The target is an ATP-binding protein from Streptomyces, with the sequence: MTLTSPDAGTQRLCRSWLLTARREDLAHFRRLASLSMREWRQPPHVTEVVLHGVTELLSNVARHVADPRCTLELCHLGEAVLVTVHDRSSALPKITLPDWTAEEGRGLWLLREMADDLGYALTEDGKQVWVRVGSAASEPV

The starting minibinder has the sequence: MEELLKLLKKKLPPEEMEKRLVKIMKGMTKGEIKSVFLRFGKSATASQKENFWIFKKLYKRFMAQ

Here is the predicted structure of the unmutated complex.
């Protein structure tokens, strides 16, 4: 991880990991993301959504991408946290409506409902999938 | 937050559920509401899906304020 402490011009703090996405390792990367969120002093409700995002994006690689090597990146963007996974498949993620009889399959849908943005883009070597979670969260209703 | 989550797990007529949810949510921050929405969204069962849709409607309304 590289942090800068410039005069006031830098609003971007990033961490990234090269990894193989496996179900048994998701808890490890969720823990690393949690440490990053704590370092960035993010509130619990933002942290919960970011950790859900890390889990869901990596789980989709583990389940659906033949070559599960990928990059997980977390960036603090001032008023938001951006979670990005770059994998080696051009197959686009599927966001299905909730099937309440199944325990899986609604994670990306729920993430999209809660995030500021969820999107994807094809890259030369595969695709990127990202979620942006707003961090301004103490306002009264 | 636990009060809202406990309510969401009950079986009540939809109008009564909505009224009670609104009353509790007015005393919460957006962050607290978001936390419950994530937690209930992940845990809701088939028997609770109507409560989830009521809550989602209210969630979107409260987040837009």
């Amino acid at each position: 991880m590289t942090l800068t402490s410039p005069d006031a011009g830098t609003q971007r703090l990033c961490r990234s990991w090269l990894l193989t996405a496996r179900r048994e390792d998701l808890a490890h990367f969720r823990r690393l993301a949690s440490l990053s969120m704590r370092e960035w002093r993010q509130p619990p409700h933002v942290t919960e959504v970011v950790l859900h995002g890390v889990t869901e994006l990596l789980s989709n690689v583990a389940r659906h991408v033949a070559d599960p090597r990928c990059t997980l990146e977390l960036c603090h963007l001032g008023e938001a946290v951006l979670v990005t996974v770059h994998d080696r498949s051009s197959a686009l993620p599927k966001i299905t409506l909730p099937d309440w009889t199944a325990e899986e399959g609604r994670g990306l849908w729920l993430l999209r409902e809660m995030a500021d943005d969820l999107g994807y883009a094809l890259t030369e070597d595969g695709k990127q999938v990202w979620v942006r979670v707003g961090s301004a969260a103490s306002e009264p209703v | 937050m636990e009060e809202l989550l406990k309510l969401l797990k009950k079986k009540l007529p939809p109008e009564e559920m909505e009224k009670r949810l609104v009353k509790i949510m007015k005393g919460m921050t957006k962050g607290e509401i978001k936390s419950v929405f994530l937690r209930f969204g992940k845990s809701a069962t088939a028997s609770q899906k109507e409560n989830f849709w009521i809550f989602k409607k209210l969630y979107k309304r409260f987040m837009a304020q």

Nobody has measured binding here, so every structure and effect we discuss is a computed prediction.

## Design 1: positions 42 and 60

We begin with two mutations in the binder: serine in place of Lys42 and tyrosine in place of Lys60. Lys42 rests against the target's His52, while Lys60 makes a salt bridge and a backbone hydrogen bond to the target's Glu113.

The pair is expected to hurt badly. No reliable bound arrangement emerges, so we have no new contacts to inspect, though losing the charge pair is a plausible cause. The starting design remains our template, the best so far, on which we build.

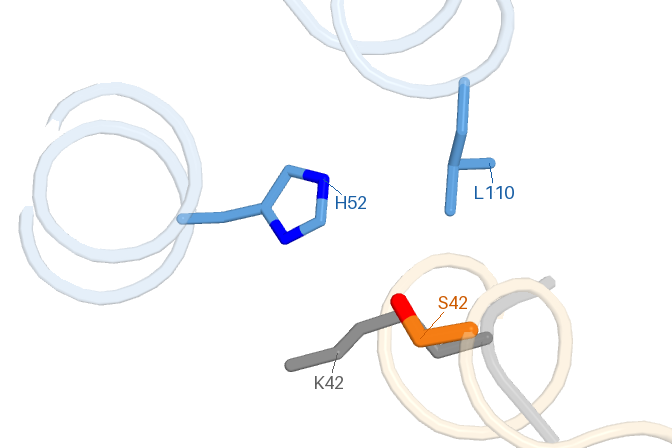
Serine in place of Lys42, with the old side chain gray, the new one orange, and target residues His52 and Leu110 blue. Dashes in these pictures mark polar contacts in a single prediction; some don't hold up in repeat predictions, and the text doesn't count them.

## Design 2: positions 25 and 60

Tyrosine in place of Lys60 now comes with tryptophan in place of Met25, a helix 2 residue that only grazes the target's Val141.

Again the result is computed to be strongly unfavorable, and the binder's placement is uncertain. Suspicion falls on the shared loss of Lys60, although neither design tests it alone.

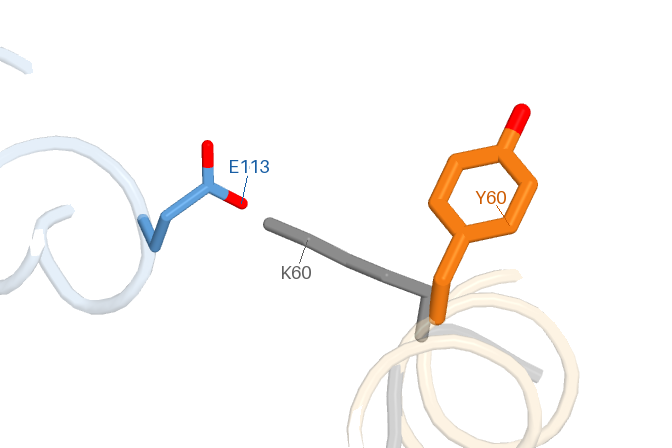
Tyrosine in place of Lys60, overlaid on the template's pose beside target Glu113.

## Design 3: positions 33, 44 and 49

Here we have phenylalanine in place of Ile33, glutamine in place of Ala44 and valine in place of Lys49. Ile33 contacts the target's Val141. The other two lie against the target's Trp100, and Ala44 also has a backbone hydrogen bond to target Arg106.

Together they are expected to hurt a great deal. The complex is too uncertain to show why, but larger side chains at 33 and 44 might crowd their neighbors.

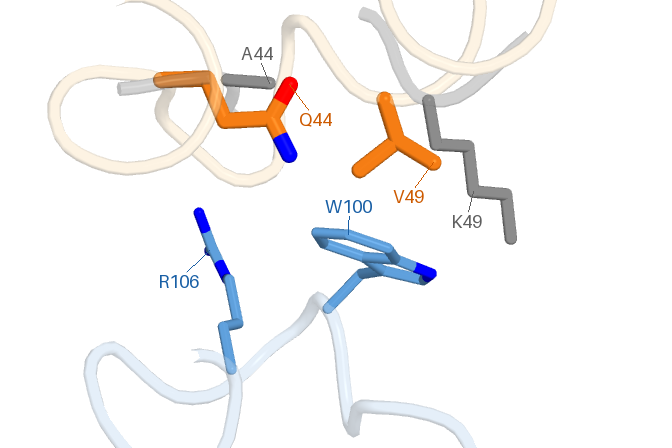
Glutamine in place of Ala44 and valine in place of Lys49, with target Trp100 and Arg106.

## Design 4: positions 29, 33 and 38

Next comes phenylalanine in place of both Thr29 and Ile33, with methionine in place of Leu38. Thr29 brushes the target's tail, Ser138 to Val141, where Ile33 also sits. Leu38, on helix 3, nestles among the target's Glu48, Val49, His52, Leu110 and Met114.

This combination is computed to be highly unfavorable and yields no trustworthy pose. Flexible methionine may fill the leucine's pocket less well, but either new ring could also be responsible.

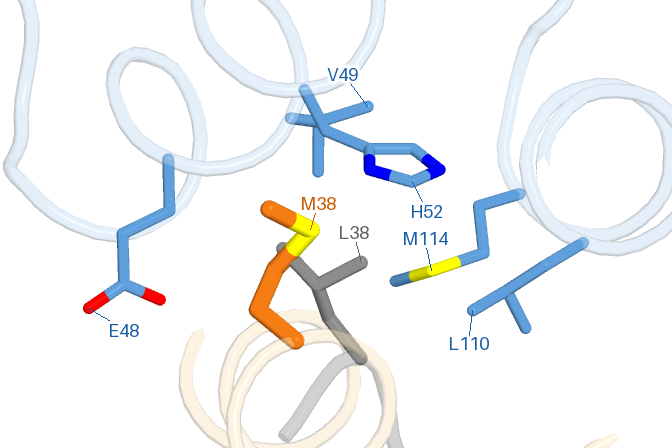
Methionine in place of Leu38, overlaid on the template's pose among target Glu48, Val49, His52, Leu110 and Met114.

## Design 5: positions 28, 37 and 59

Consider leucine in place of Met28, arginine in place of Phe37 and phenylalanine in place of Tyr59. Phe37 presses on the target's Leu110 and Met114. Met28 only skims the target's Pro140 and Val141, as Tyr59 does its Glu113 and Met114.

These mutations are expected to hurt severely. We get no dependable complex, perhaps because arginine brings a charge to a greasy patch that suits an aromatic ring.

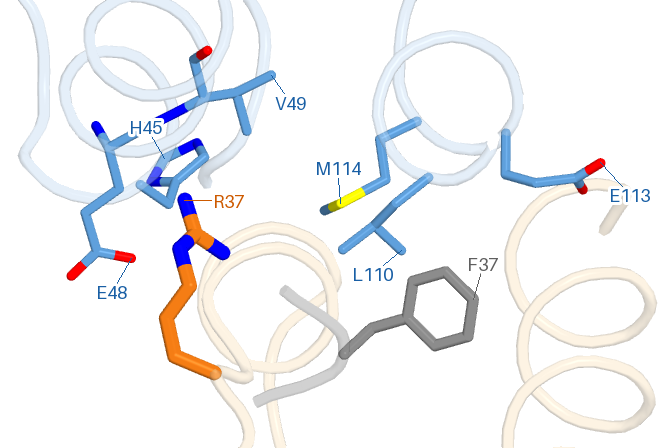
Arginine in place of Phe37, overlaid on the template's pose with target His45, Glu48, Val49, Leu110, Glu113 and Met114.

## Design 6: positions 38 and 49

Now take isoleucine in place of Leu38, in the pocket around the target's Val49 and Leu110, and leucine in place of Lys49, which leans on the target's Trp100.

The effect is computed to be very unfavorable, with no convincing placement. Isoleucine branches closer to the backbone than leucine, so the pocket may be sensitive to shape, though we cannot exclude position 49.

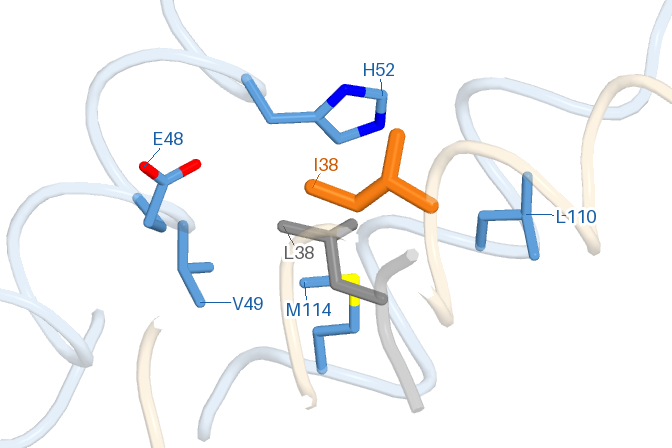
Isoleucine in place of Leu38, among target Glu48, Val49, His52, Leu110 and Met114.

## Design 7: positions 35, 38 and 44

This design has threonine in place of Ser35, phenylalanine in place of Leu38 and valine in place of Ala44. Ser35 hydrogen-bonds to the target's Glu48, Leu38 fills its pocket, and Ala44 meets the target's Trp100 and Arg106.

The set is expected to hurt. Thr35 and Val44 preserve the old contacts, but Phe38 leaves the target's Glu48 and Val49 and reaches its Leu111. The binder shifts: its Lys42 gains a salt bridge to target Glu56 but leaves target His52, and helix 4 loses some contact with target Pro98 and Trp100. Possibly the ring is too bulky for the original fit.

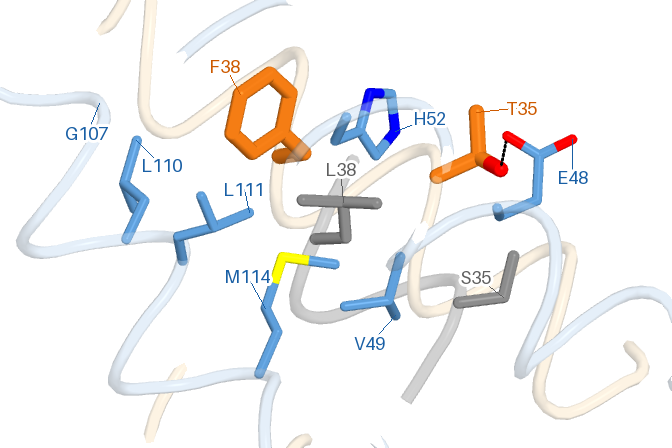
Phenylalanine in place of Leu38 and threonine in place of Ser35, with target Glu48, Val49, His52, Gly107, Leu110, Leu111 and Met114.

## Design 8: positions 35, 62 and 65

Still on the original template, we have alanine in place of Ser35, glutamate in place of Phe62 and leucine in place of Gln65. Ser35 bonds to the target's Glu48, while Phe62 sits against the target's Val141, which Gln65 scarcely reaches.

The outcome is computed to be unfavorable. Ala35 cannot make the hydrogen bond, and neither Glu62 nor Leu65 stays in touch with the target. Losing the nonpolar cover on target Val141 may contribute.

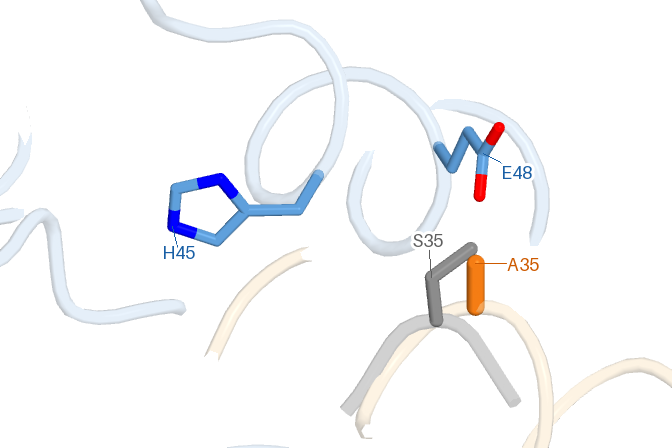
Alanine in place of Ser35, beside target His45 and Glu48.

## Design 9: positions 35 and 49

What about isoleucine in place of Ser35 and glutamine in place of Lys49? The old residues meet the target's Glu48 and Trp100, respectively.

This pair is expected to help, and it becomes the template. Ile35 trades the hydrogen bond for packing against the target's Pro44 and His45, and the binder's Lys34 now reaches that histidine too. Gln49 stays on the tryptophan. Nonpolar contact at 35 may be worth more than a hydrogen bond that competes with water, though the two mutations are not separated.

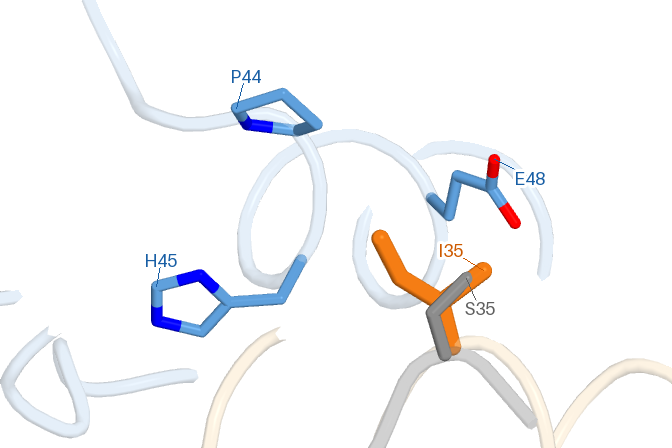
Isoleucine in place of Ser35, with target Pro44, His45 and Glu48.

## Design 10: positions 11, 34 and 42

Three lysines change: proline in place of Lys11, and methionine in place of both Lys34 and Lys42. Lys11 lies in a loop with no lasting target contact; the others touch the target's His45 and His52, respectively.

The trio is computed to be favorable, and we carry it forward. Both methionines keep their histidine contacts, while Met34 adds the target's Met114 and Met42 adds the target's Arg106, Gly107 and Leu110. Pro11 stays off the interface. Uncharged chains plausibly settle more readily on this partly nonpolar surface.

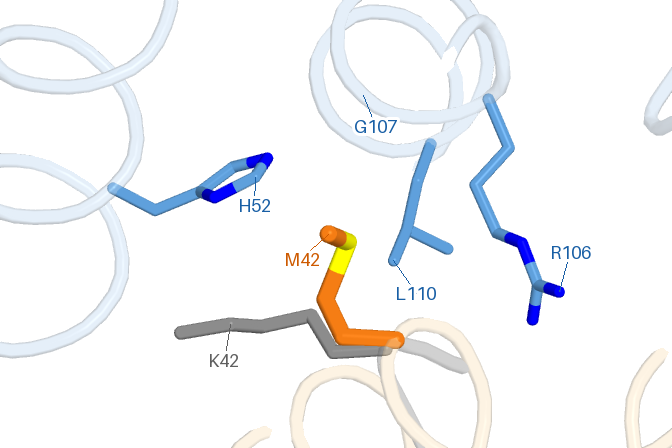
Methionine in place of Lys42, with target His52, Arg106, Gly107 and Leu110.

## Design 11: positions 31 and 42

Next is isoleucine in place of Gly31, which grazes the target's His45, and arginine in place of Met42, whose contacts we have just seen.

These are expected to hurt substantially, so the template stands. Arg42 makes a backbone hydrogen bond to target Arg106 but loses the methionine's packing. Ile31 takes over the target's Pro44 and His45, while the binder's Ile35 loses them. Both a charge at 42 and competition between the isoleucines are plausible costs.

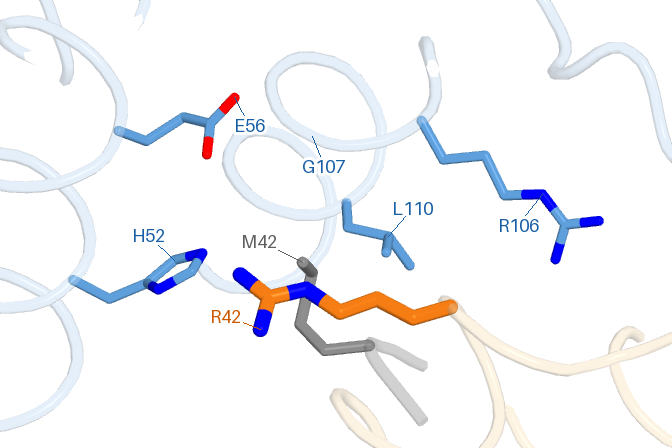
Arginine in place of Met42, with target His52, Glu56, Arg106, Gly107 and Leu110.

## Design 12: positions 29 and 41

We turn to leucine in place of Thr29, now without a consistent target contact, and glutamate in place of Gly41, whose backbone hydrogen-bonds to the target's Arg106.

The change is computed to be sharply unfavorable, leaving the pose unresolved. Glycine may let helix 3 approach the target so closely that a charged side chain has no room.

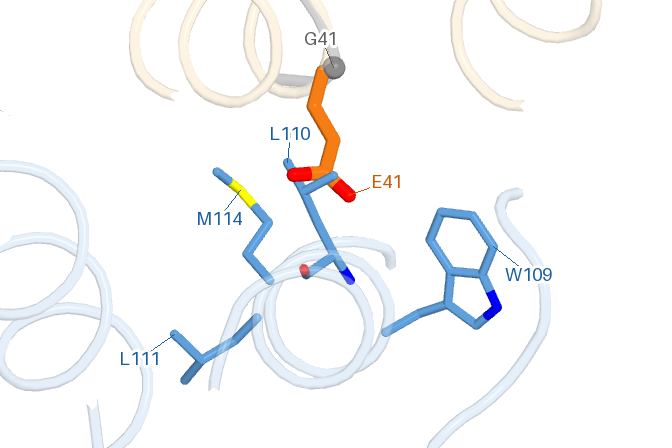
Glutamate in place of Gly41, overlaid on the template's pose with target Trp109, Leu110, Leu111 and Met114.

## Design 13: positions 46, 56 and 59

Helix 4 receives proline in place of Ala46, tyrosine in place of Lys56 and serine in place of Tyr59. Ala46 touches target Trp100, Lys56 lies along target Trp109 and forms a salt bridge with target Glu113, and Tyr59 makes only glancing contact.

This design is expected to help and becomes the template. Tyr56 keeps both partners, now hydrogen-bonding to the glutamate. Pro46 adds target Thr101, and Ser59 makes no lasting contact. Elsewhere, the binder's Arg39 gains packing against target Glu48, and its Lys60 loses the backbone hydrogen bond. A ring beside tryptophan may contribute, as may proline near the start of a helix.

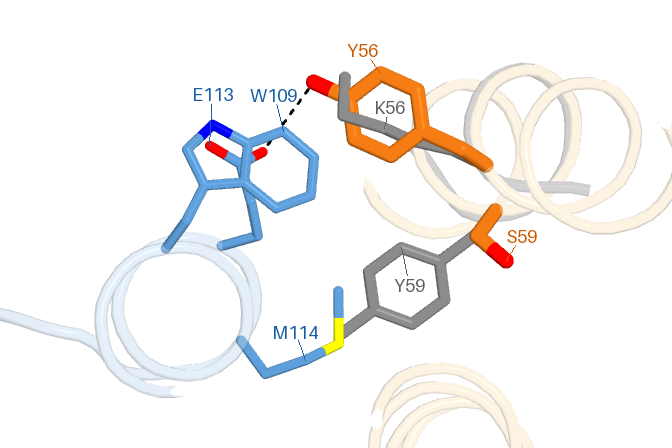
Tyrosine in place of Lys56 and serine in place of Tyr59, with target Trp109, Glu113 and Met114.

## Design 14: positions 39, 41 and 46

Here we have isoleucine in place of Arg39, serine in place of Gly41 and threonine in place of Pro46. Arg39 forms a salt bridge with target Glu48, Gly41 bonds to target Arg106, and Pro46 rests on target Trp100 and Thr101.

The combination is expected to hurt considerably, and no credible pose remains. That fits a need for glycine at 41, but losing the salt bridge or the proline could matter as much.

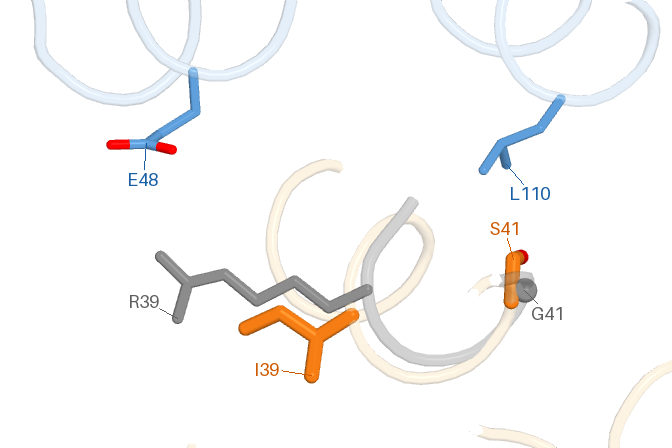
Serine in place of Gly41 and isoleucine in place of Arg39, with target Glu48 and Leu110.

## Design 15: positions 42 and 65

Now consider phenylalanine in place of Met42 and isoleucine in place of Gln65. In this template, Met42 contacts the target's Arg106, Gly107 and Leu110, and Gln65 just brushes target Val141.

The pair is computed to be favorable, so both join the template. Phe42 covers the target's His52, Gly107 and Leu110, while the binder's Leu38 and Met63 pick up target Leu111 and Met114, respectively. Since Ile65 has no stable target contact, the ring is the likelier contributor.

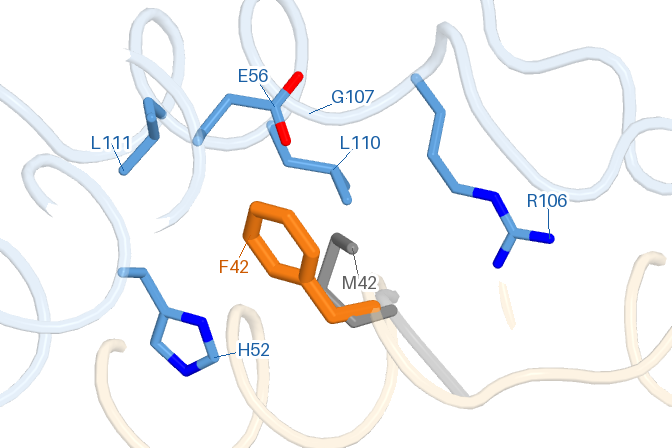
Phenylalanine in place of Met42, with target His52, Glu56, Arg106, Gly107, Leu110 and Leu111.

## Design 16: positions 46 and 56

This design puts phenylalanine in place of Pro46, which touches target Trp100, and leucine in place of Tyr56, which engages target Trp109 and Glu113.

The two are expected to hurt, and neither is kept. Phe46 adds target Thr101, but Leu56 retains only its tryptophan contact. Leucine has no polar group to offer the glutamate, which may explain part of the cost.

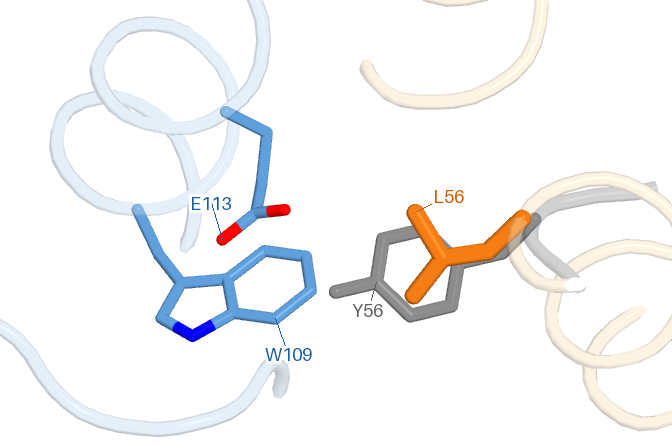
Leucine in place of Tyr56, beside target Trp109 and Glu113.

## The overall picture

The best is design 15, computed to be far more favorable than the start. It accumulates the mutations of designs 9, 10, 13 and 15.

Its sequence is: MEELLKLLKKPLPPEEMEKRLVKIMKGMTKGEIMIVFLRFGFSATPSQQENFWIFYKLSKRFMAI

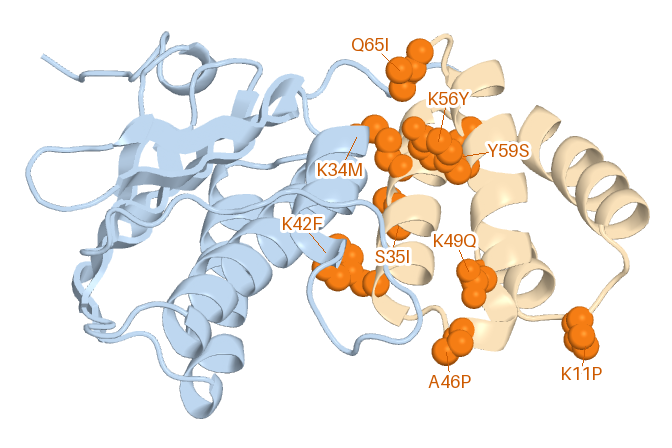
The whole final complex, with the target pale blue, the binder pale orange, and side chains that differ from the start as orange spheres.

So what does this target want? Because the mutations come in groups, each preference is an inference. On binder helix 3, the predictions favor a nonpolar face: methionine at 34 and isoleucine at 35 by target His45, phenylalanine at 37 and leucine at 38 over target Leu110 and Met114, and phenylalanine at 42 by target His52. Glycine at 41 seems to allow a close approach, and arginine at 39 pairs with target Glu48.

From the following loop into helix 4, they favor Ala44, Pro46, Gln49, Phe52 and Trp53 around the target's Trp100 and Trp109, with the binder's Tyr56 and Lys60 as polar partners for target Glu113. The binder's Ile33 and Phe62 cover target Val141.

The predictions argue against designs that put a charge at 37 or 42, add a side chain at 41, crowd position 31, reshape the leucine at 38, or strip target Glu113 of a polar partner.